Antibody variants against a DUF4242 domain-containing protein

The target is a DUF4242 domain-containing protein from Actinomycetes.

Target sequence: MPRMVITHDVVEIERWLKGKDERAAALGAVGSDVTDFVAADGSTRIAVSATIHDRAALQALIDAPPPEVLAQMESHGVVPPLTVYVEQ

Starting antibody Fv, numbered sequentially along each chain: VH: QVQLVQSGAEVKKPGASVKVSCKASGYNFIDDASHWVRQAPGQGLEWMGRIFIYWGAAKYAPRLQDRVTMTRDTSTSTVYMELSSLRSEDTAVYYCARLIFQRDSPGKRSIYWGQGTTVTVSS VL: DVVMTQSPLSLPVTLGQPASISCKSSQSYVDSDGSSYLNWFQQRPGQSPRRLIYKVSNRASGVPDRFSGSGSGTDFTLKISRVEAEDVGVYYCMQDFPSPWTFGQGTRLEIK

Structure prediction before any mutation:
């Protein structure tokens, strides 16, 4: 199972970090071992690493999230685009 | 800075449709979402809906959902609001209000308003 | 279905005097960190709205110090410490979290 890293901006780091459990639950159908990272330079860019069981399902979720996922992203302060890196 | 420019004023007959555009220009910004808000003469602000620009996913005010469509063109940083089956009570100034994120600035996501587009519906 | 109620709806003020505008929401909006997403907008005659206050008490860039916001739960207040001629216009409170945006009815401030 490859590890993947998803990066994007957020409105506020603290607001986003408080959403960790919700994100881990939402990703649970497609991934595991969700770990949050903040930019060392003090910017509001973040990264999430996870082991992804279904890459196509993750990409579909990112490209066309259902309304409840969009609401969660809005509540966590997610700012697209979301960029995906795949472990080689 | 980011500037929003809306399309020009429109005069329409009842039953017609109108499509208003809102173009963002500037440097180093990310379009997050665009809201549309209208204001009838002498009245307050009425939220019409919002589109997430990255996904093109819209949510509309329930009272308007059967008549309003919001779309975007990411290549030109332009959002559109189309209102169909126009009635005289749709006479209003239509504003785009865009959530724009500037990565370089603390306090980061701001609401920018277009200049407004007057739509007059008369027979 | 959130309702934002402003009072007063009409506010004549003597130049140089303080002004205070109340906004009450039908539901308490507090996110997981205790923050409220309550905004105040000013609309001068013939102009687009502009944001004065965000997250209850934070002044937006370029907004004079005489504007301040306060409140919690369902009760919020915008204060102008000394009203100036340029402050004439309509003031709106607005809740932008969660969606949809919900505006108060507006308070018209005029110099008497």
């Amino acid at each position: 199972m490859p590890r993947m890293v998803i990066t994007h901006d957020v409105v506020e780091i603290e607001r986003w970090l408080k959403g960790k459990d919700e994100r881990a639950a939402a990703l649970g159908a497609v991934g595991s071992d969700v770990t949050d990272f903040v930019a060392a330079d003090g910017s509001t860019r973040i990264a999430v690493s996870a082991t992804i069981h279904d890459r196509a399902a993750l990409q579909a979720l990112i490209d066309a999230p259902p309304p409840e996922v969009l609401a969660q992203m809005e509540s966590h302060g997610v700012v697209p685009p979301l960029t995906v890196y795949v472990e080689q | 800075q980011v500037q929003l420019v809306q399309s020009g004023a429109e005069v329409k007959k009842p039953g017609a449709s109108v499509k208003v555009s809102c173009k963002a220009s500037g440097y180093n910004f990310i379009d997050d979402a665009s809201h549309w808000v209208r204001q009838a003469p002498g009245q307050g602000l009425e939220w019409m809906g919002r589109i997430f620009i990255y996904w093109g996913a819209a949510k509309y005010a329930p009272r308007l959902q059967d008549r309003v469509t919001m779309t975007r063109d990411t290549s030109t940083s332009t959002v559109y609001m189309e209102l169909s089956s126009l009635r005289s009570e749709d006479t209003a100034v239509y504003y785009c209000a865009r959530l724009i994120f500037q990565r370089d600035s603390p306090g980061k996501r701001s609401i920018y308003w277009g200049q407004g587009t007057t739509v007059t519906v008369s027979s | 279905d959130v309702v934002m109620t402003q009072s007063p709806l009409s506010l004549p003020v003597t130049l140089g005097q303080p002004a205070s505008i109340s906004c009450k929401s039908s539901q308490s909006y507090v996110d997981s960190d205790g923050s409220s997403y309550l905004n105040w907008f000013q609309q001068r005659p013939g102009q687009s709205p502009r944001r004065l206050i965000y997250k209850v008490s934070n002044r937006a860039s370029g907004v004079p110090d005489r504007f301040s916001g306060s409140g919690s739960g369902t009760d919020f207040t915008l204060k102008i410490s000394r009203v100036e001629a340029e402050d004439v216009g309509v003031y709106y409170c607005m809740q932008d979290f969660p969606s949809p945006w919900t505006f108060g009815q507006g308070t018209r401030l005029e110099i008497k």

All structures and binding effects here are model predictions, and experiments might show otherwise.

1. Q: Heavy F52 rests against target L70 and E74, while light Y37 lies against target R15 and hydrogen-bonds to it. True or false: heavy F52S/light Y37W would boost predicted affinity. A: False; predicted affinity falls sharply, and the start remains the running best. No reliable pose emerges. Serine may be too small for its patch, or tryptophan too bulky.

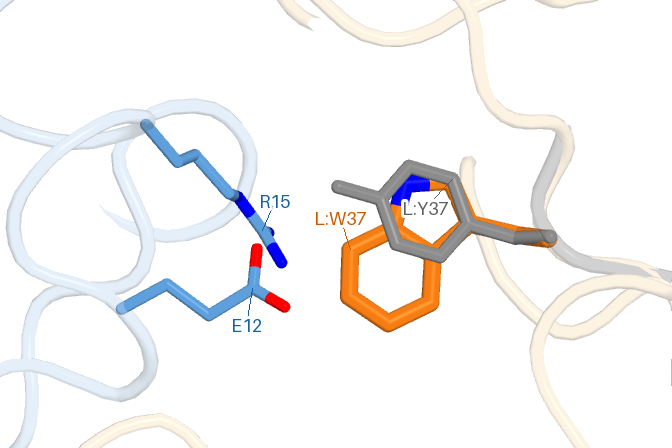
Light Y37W, laid onto the earlier design's pose near target E12 and R15, with the old side chain gray, the new one orange and target residues blue. Each close-up shows one of several predicted models, with close polar atoms joined by dashes; the text counts only contacts that most of the models share.

2. Q: Consider light G34A/F97Y, where the glycine has no stable target contact and the phenylalanine touches target S75. Does it raise, lower or preserve binding? A: It raises predicted binding and becomes the running best. Light A34 still has no steady partner, but light Y97 adds packing against target R15. Elsewhere, heavy R50 forms a salt bridge with target E74, heavy P106 meets target S43, and light Y37 hydrogen-bonds to target E12. This wider network may explain the gain, though neither replacement is tested alone.

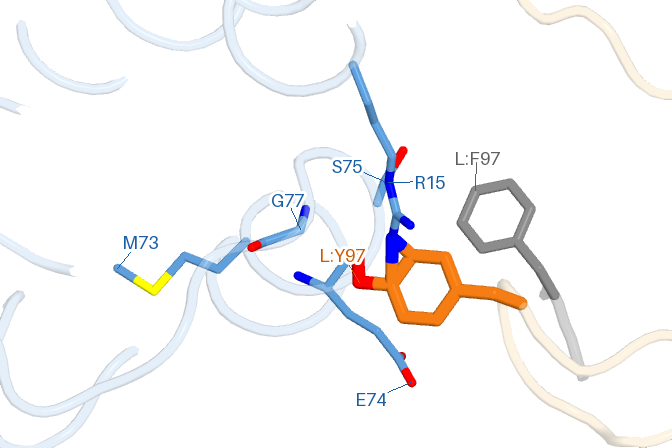
Light F97Y with target R15, E74, S75 and G77.

3. Q: Light D31 forms a salt bridge with target K18, and light Y37 hydrogen-bonds to target E12 while leaning on R15. What does light D31R/Y37F do to target engagement? A: Weaker engagement is predicted. Light R31 only grazes target S75, and light F37 keeps the packing without the hydrogen bond. Losing two polar links probably hurts, and the contacts of heavy P106 with target S43 and light Y97 with target R15 also go.

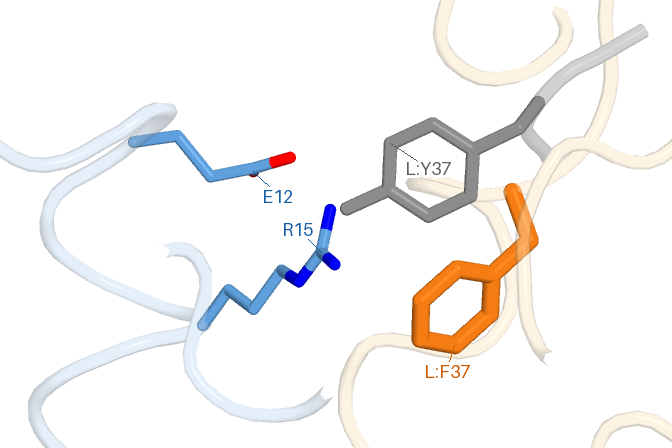
Light Y37F with target E12 and R15.

4. Q: Heavy A57 just brushes target L70, and heavy P106 sits against target S43. Does heavy A57F/P106T favour binding or disfavour it? A: The prediction disfavours it. Heavy F57 packs against target L70, but heavy T106 holds no steady contact, and heavy R103 loses its salt bridge to target D9. Removing proline may loosen CDR-H3.

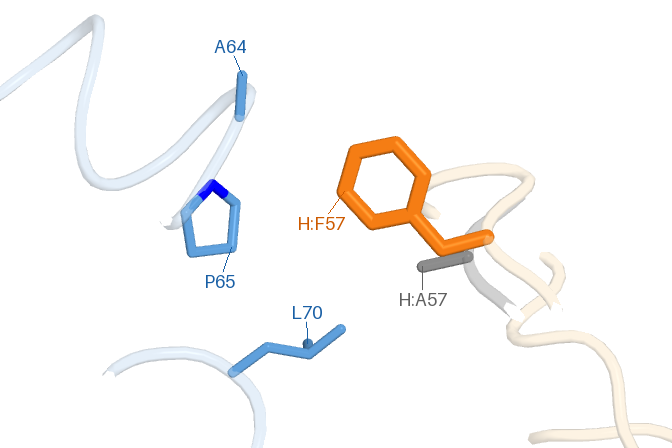
Heavy A57F with target A64, P65 and L70.

5. Q: In CDR-H2, heavy F52 touches target L70 and E74, while heavy W55 covers target P65, L70, M73 and P80 and hydrogen-bonds to the I62 backbone. True or false: heavy F52M/W55N would boost affinity. A: False; computed affinity drops. The pose changes, with heavy M52 merely skimming target D63 and A64, and heavy N55 target I62. The two rings probably anchor the antibody on this largely nonpolar patch.

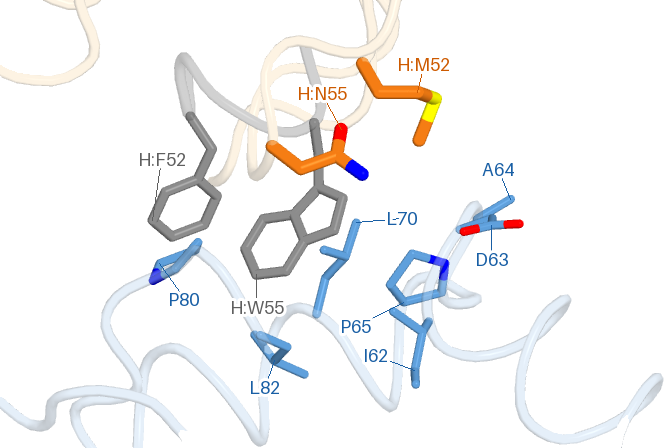
Heavy F52M/W55N with target I62, D63, A64, P65, L70 and P80.

6. Q: Consider heavy Y54N/light D31F. The tyrosine lies across target P80 and P81, and the aspartate pairs with target K18. Does binding rise, fall or hold? A: Predicted binding falls. Heavy N54 reaches only target P80, and light F31 trades the salt bridge for packing against target R15. Aromatic rings suit proline surfaces, so the lost ring, the lost charge or both could matter.

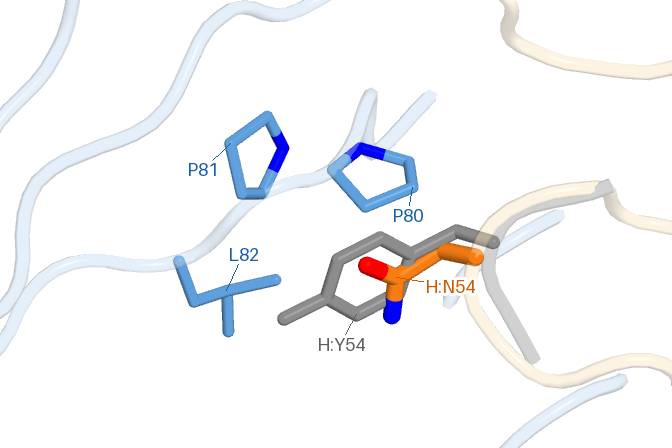
Heavy Y54N with target P80, P81 and L82.

7. Q: Light Y37 contacts target E12 and R15, and light S99 hydrogen-bonds to target E74. What follows for engagement from light Y37V/S99E? A: Much weaker engagement is expected, with no trustworthy pose to explain it. Plausibly, valine cannot match tyrosine's reach, and glutamate repels target E74.

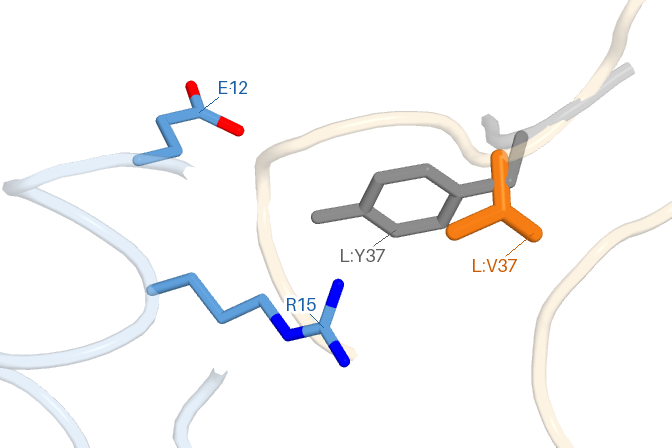
Light Y37V with target E12 and R15.

8. Q: Light Y37 and Y97 both touch target R15, the former also reaching target E12 and the latter target S75. Does light Y37R/Y97N favour binding or disfavour it? A: It disfavours modelled binding. Light R37 puts a positive charge beside target R15, and light N97 has no lasting contact. Repulsion and lost packing probably outweigh a new contact between light P98 and target E74.

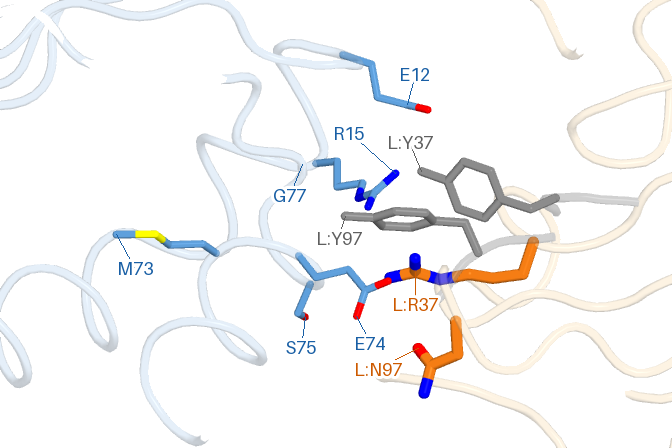
Light Y37R/Y97N with target E12, R15, E74 and S75.

9. Q: Heavy W55 spans the target patch around L70 and bonds to the I62 backbone, while heavy G107 scarcely reaches target T44. True or false: heavy W55Y/G107I would boost affinity. A: True; predicted affinity rises, giving a new running best. Heavy Y55 keeps tryptophan's contacts, and heavy I107 has no steady partner. Heavy K108 now meets target T44, while heavy P106 leaves target S43. CDR-H3 may settle differently, but the contacts do not clearly explain the gain.

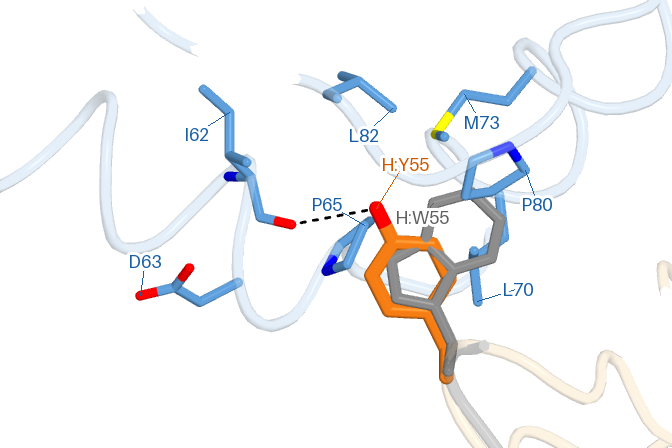
Heavy W55Y with target I62, P65, L70, M73 and P80.

10. Q: Consider heavy F52Y/light Y29F. The phenylalanine rests on target L70 and E74, and the light-chain tyrosine has no stable target contact. Is binding raised, lowered or preserved? A: Lowered, in the prediction. Heavy Y52 keeps its packing and adds a hydrogen bond to target E74, while light F29 remains without a partner. These contacts do not account for the loss.

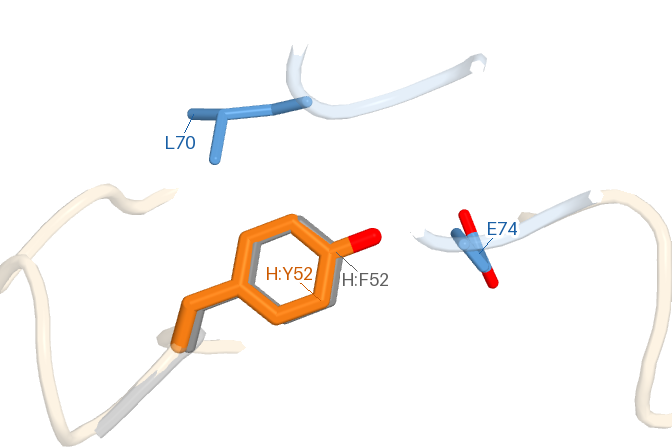
Heavy F52Y with target L70 and E74.

11. Q: Heavy F52 touches target L70 and E74, and heavy Y55 covers the adjoining nonpolar patch. What is the consequence of heavy F52Y/Y55W for engagement? A: Little change is predicted, so the running best stands. Heavy Y52 hydrogen-bonds to target E74, which light Y97 and the light S99 backbone now also contact, and heavy W55 retains tyrosine's partners. The extra hydrogen bonds may only repay the cost of displacing water.

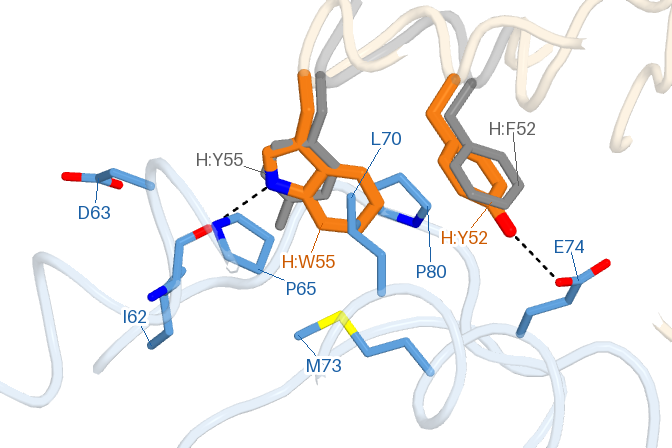
Heavy F52Y/Y55W with target I62, L70, M73, E74 and P80.

12. Q: Heavy Y54 lies on target P80 and P81, and heavy Y55 hydrogen-bonds to the target I62 backbone from its nonpolar patch. Does heavy Y54F/Y55F favour binding or disfavour it? A: It strongly disfavours predicted binding, and no dependable pose results. Phenylalanine's side chain cannot make that hydrogen bond, which is a plausible cause, but both hydroxyls go together.

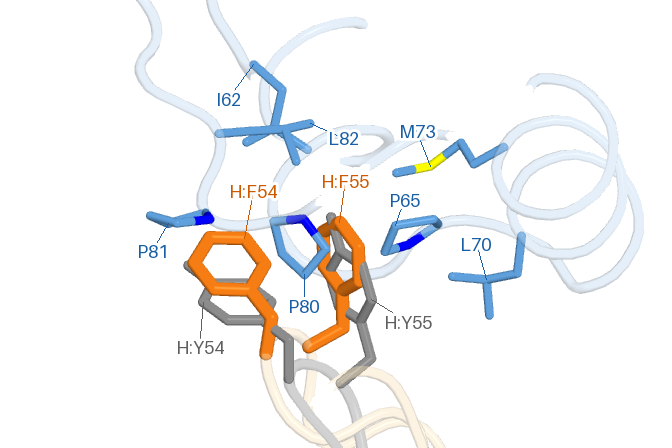
Heavy Y54F/Y55F with target I62, L70, P80 and P81.

13. Q: Heavy Y55 holds the target I62 backbone and nearby patch, while heavy R109 touches target V11, close to the like-charged R15. True or false: heavy Y55W/R109K would boost affinity. A: False; computed affinity stays about level, and the running best is unchanged. Heavy W55 keeps the same contacts, and heavy K109 touches target V11 without the close like charge. Light D33 loses a salt bridge to target K18, perhaps offsetting that relief.

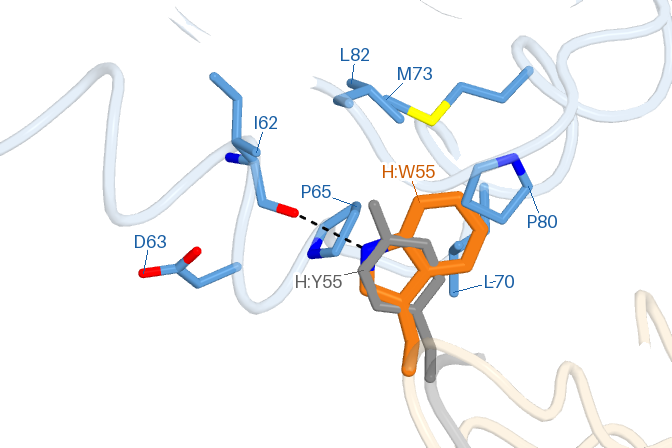
Heavy Y55W with target I62, P65, L70, M73 and P80.

14. Q: Consider heavy D32I/Y55W. The CDR-H1 aspartate only brushes target V79 and P80, and the tyrosine occupies the patch around target L70. Does this raise, lower or preserve binding? A: It raises modelled binding and becomes the running best. Heavy I32 packs against target V79, heavy W55 keeps the existing contacts, and heavy R109 no longer sits close to target R15. Since the other variants carrying heavy Y55W stay level, the nonpolar match with valine is the likelier cause, though it is not isolated.

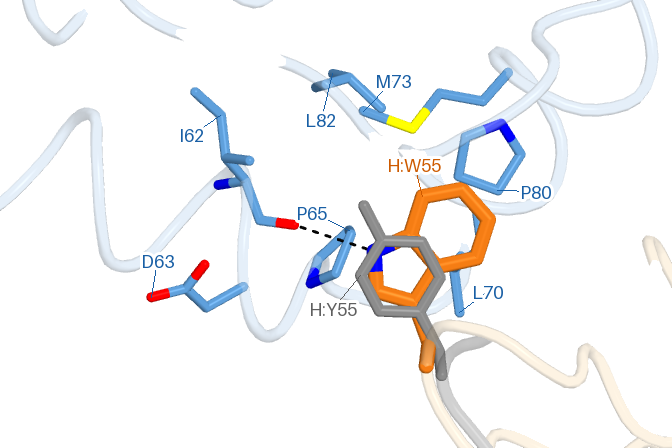
Heavy Y55W among target I62, P65, L70, M73, P80 and L82.

15. Q: Heavy W55 fills that same patch, and light Y37 hydrogen-bonds to target E12. How does heavy W55Y/light Y37V affect engagement? A: Engagement is predicted to weaken. Heavy Y55 preserves the contacts, whereas light V37 loses the hydrogen bond and hardly reaches target R15. Tyrosine is tolerated at heavy 55 in earlier variants, so suspicion falls mainly on the valine.

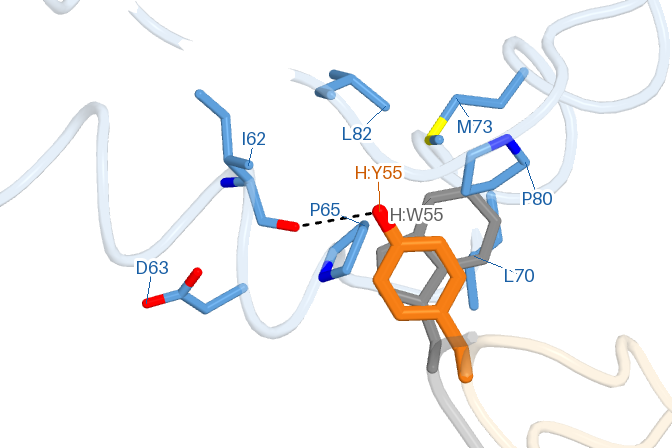
Heavy W55Y among target I62, P65, L70, M73, P80 and L82.

16. Q: Heavy R103 forms a salt bridge with target D9, close to target R45, and light S99 hydrogen-bonds to target E74 through side chain and backbone. Does heavy R103Y/light S99D favour binding or disfavour it? A: The prediction strongly disfavours it. Heavy Y103 still touches target D9, with a hydrogen bond replacing the salt bridge. Light D99 sets a negative charge beside target E74, and light D31 loses its bridge to target K18. Poorer charge matching is the likely reason.

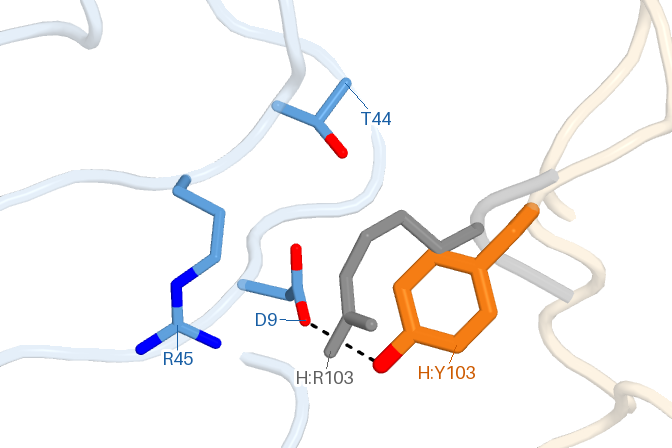
Heavy R103Y with target D9, T44 and R45.

The overall best is variant 14, predicted to bind far better than the start. It carries heavy D32I/G107I and light G34A/F97Y, with heavy 55 back at its original tryptophan.

Final sequence: VH: QVQLVQSGAEVKKPGASVKVSCKASGYNFIDIASHWVRQAPGQGLEWMGRIFIYWGAAKYAPRLQDRVTMTRDTSTSTVYMELSSLRSEDTAVYYCARLIFQRDSPIKRSIYWGQGTTVTVSS VL: DVVMTQSPLSLPVTLGQPASISCKSSQSYVDSDASSYLNWFQQRPGQSPRRLIYKVSNRASGVPDRFSGSGSGTDFTLKISRVEAEDVGVYYCMQDYPSPWTFGQGTRLEIK

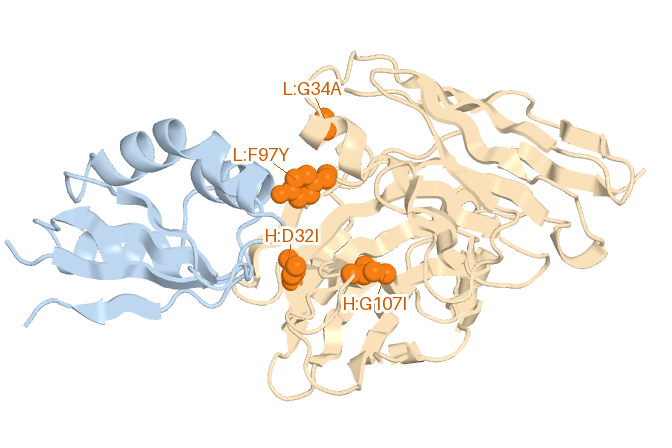
The whole final complex, with the target pale blue, the binder pale orange and side chains that differ from the start as orange spheres.

What does this target want from a binder? On its nonpolar surface, the predictions favour aromatic rings: heavy F52 against target L70, heavy Y54 over target P80 and P81, and tryptophan or tyrosine at heavy 55, able both to pack and to hydrogen-bond to the target I62 backbone. Heavy I30, I32 and F101 extend the nonpolar cover to target V79.

On the polar surface, they favour complementary partners: heavy R103 for target D9, light D31 and D33 for target K18, light Y37 and K55 for target E12, light Y97 for target R15 and S75, and a neutral hydrogen-bond donor, light S99, for target E74.

Because the replacements come in pairs, each single-position preference is an inference. Still, the predictions argue against removing the CDR-H2 rings, placing phenylalanine at both heavy 54 and 55, replacing light Y37, giving up the salt bridges, or setting an acid at light 99.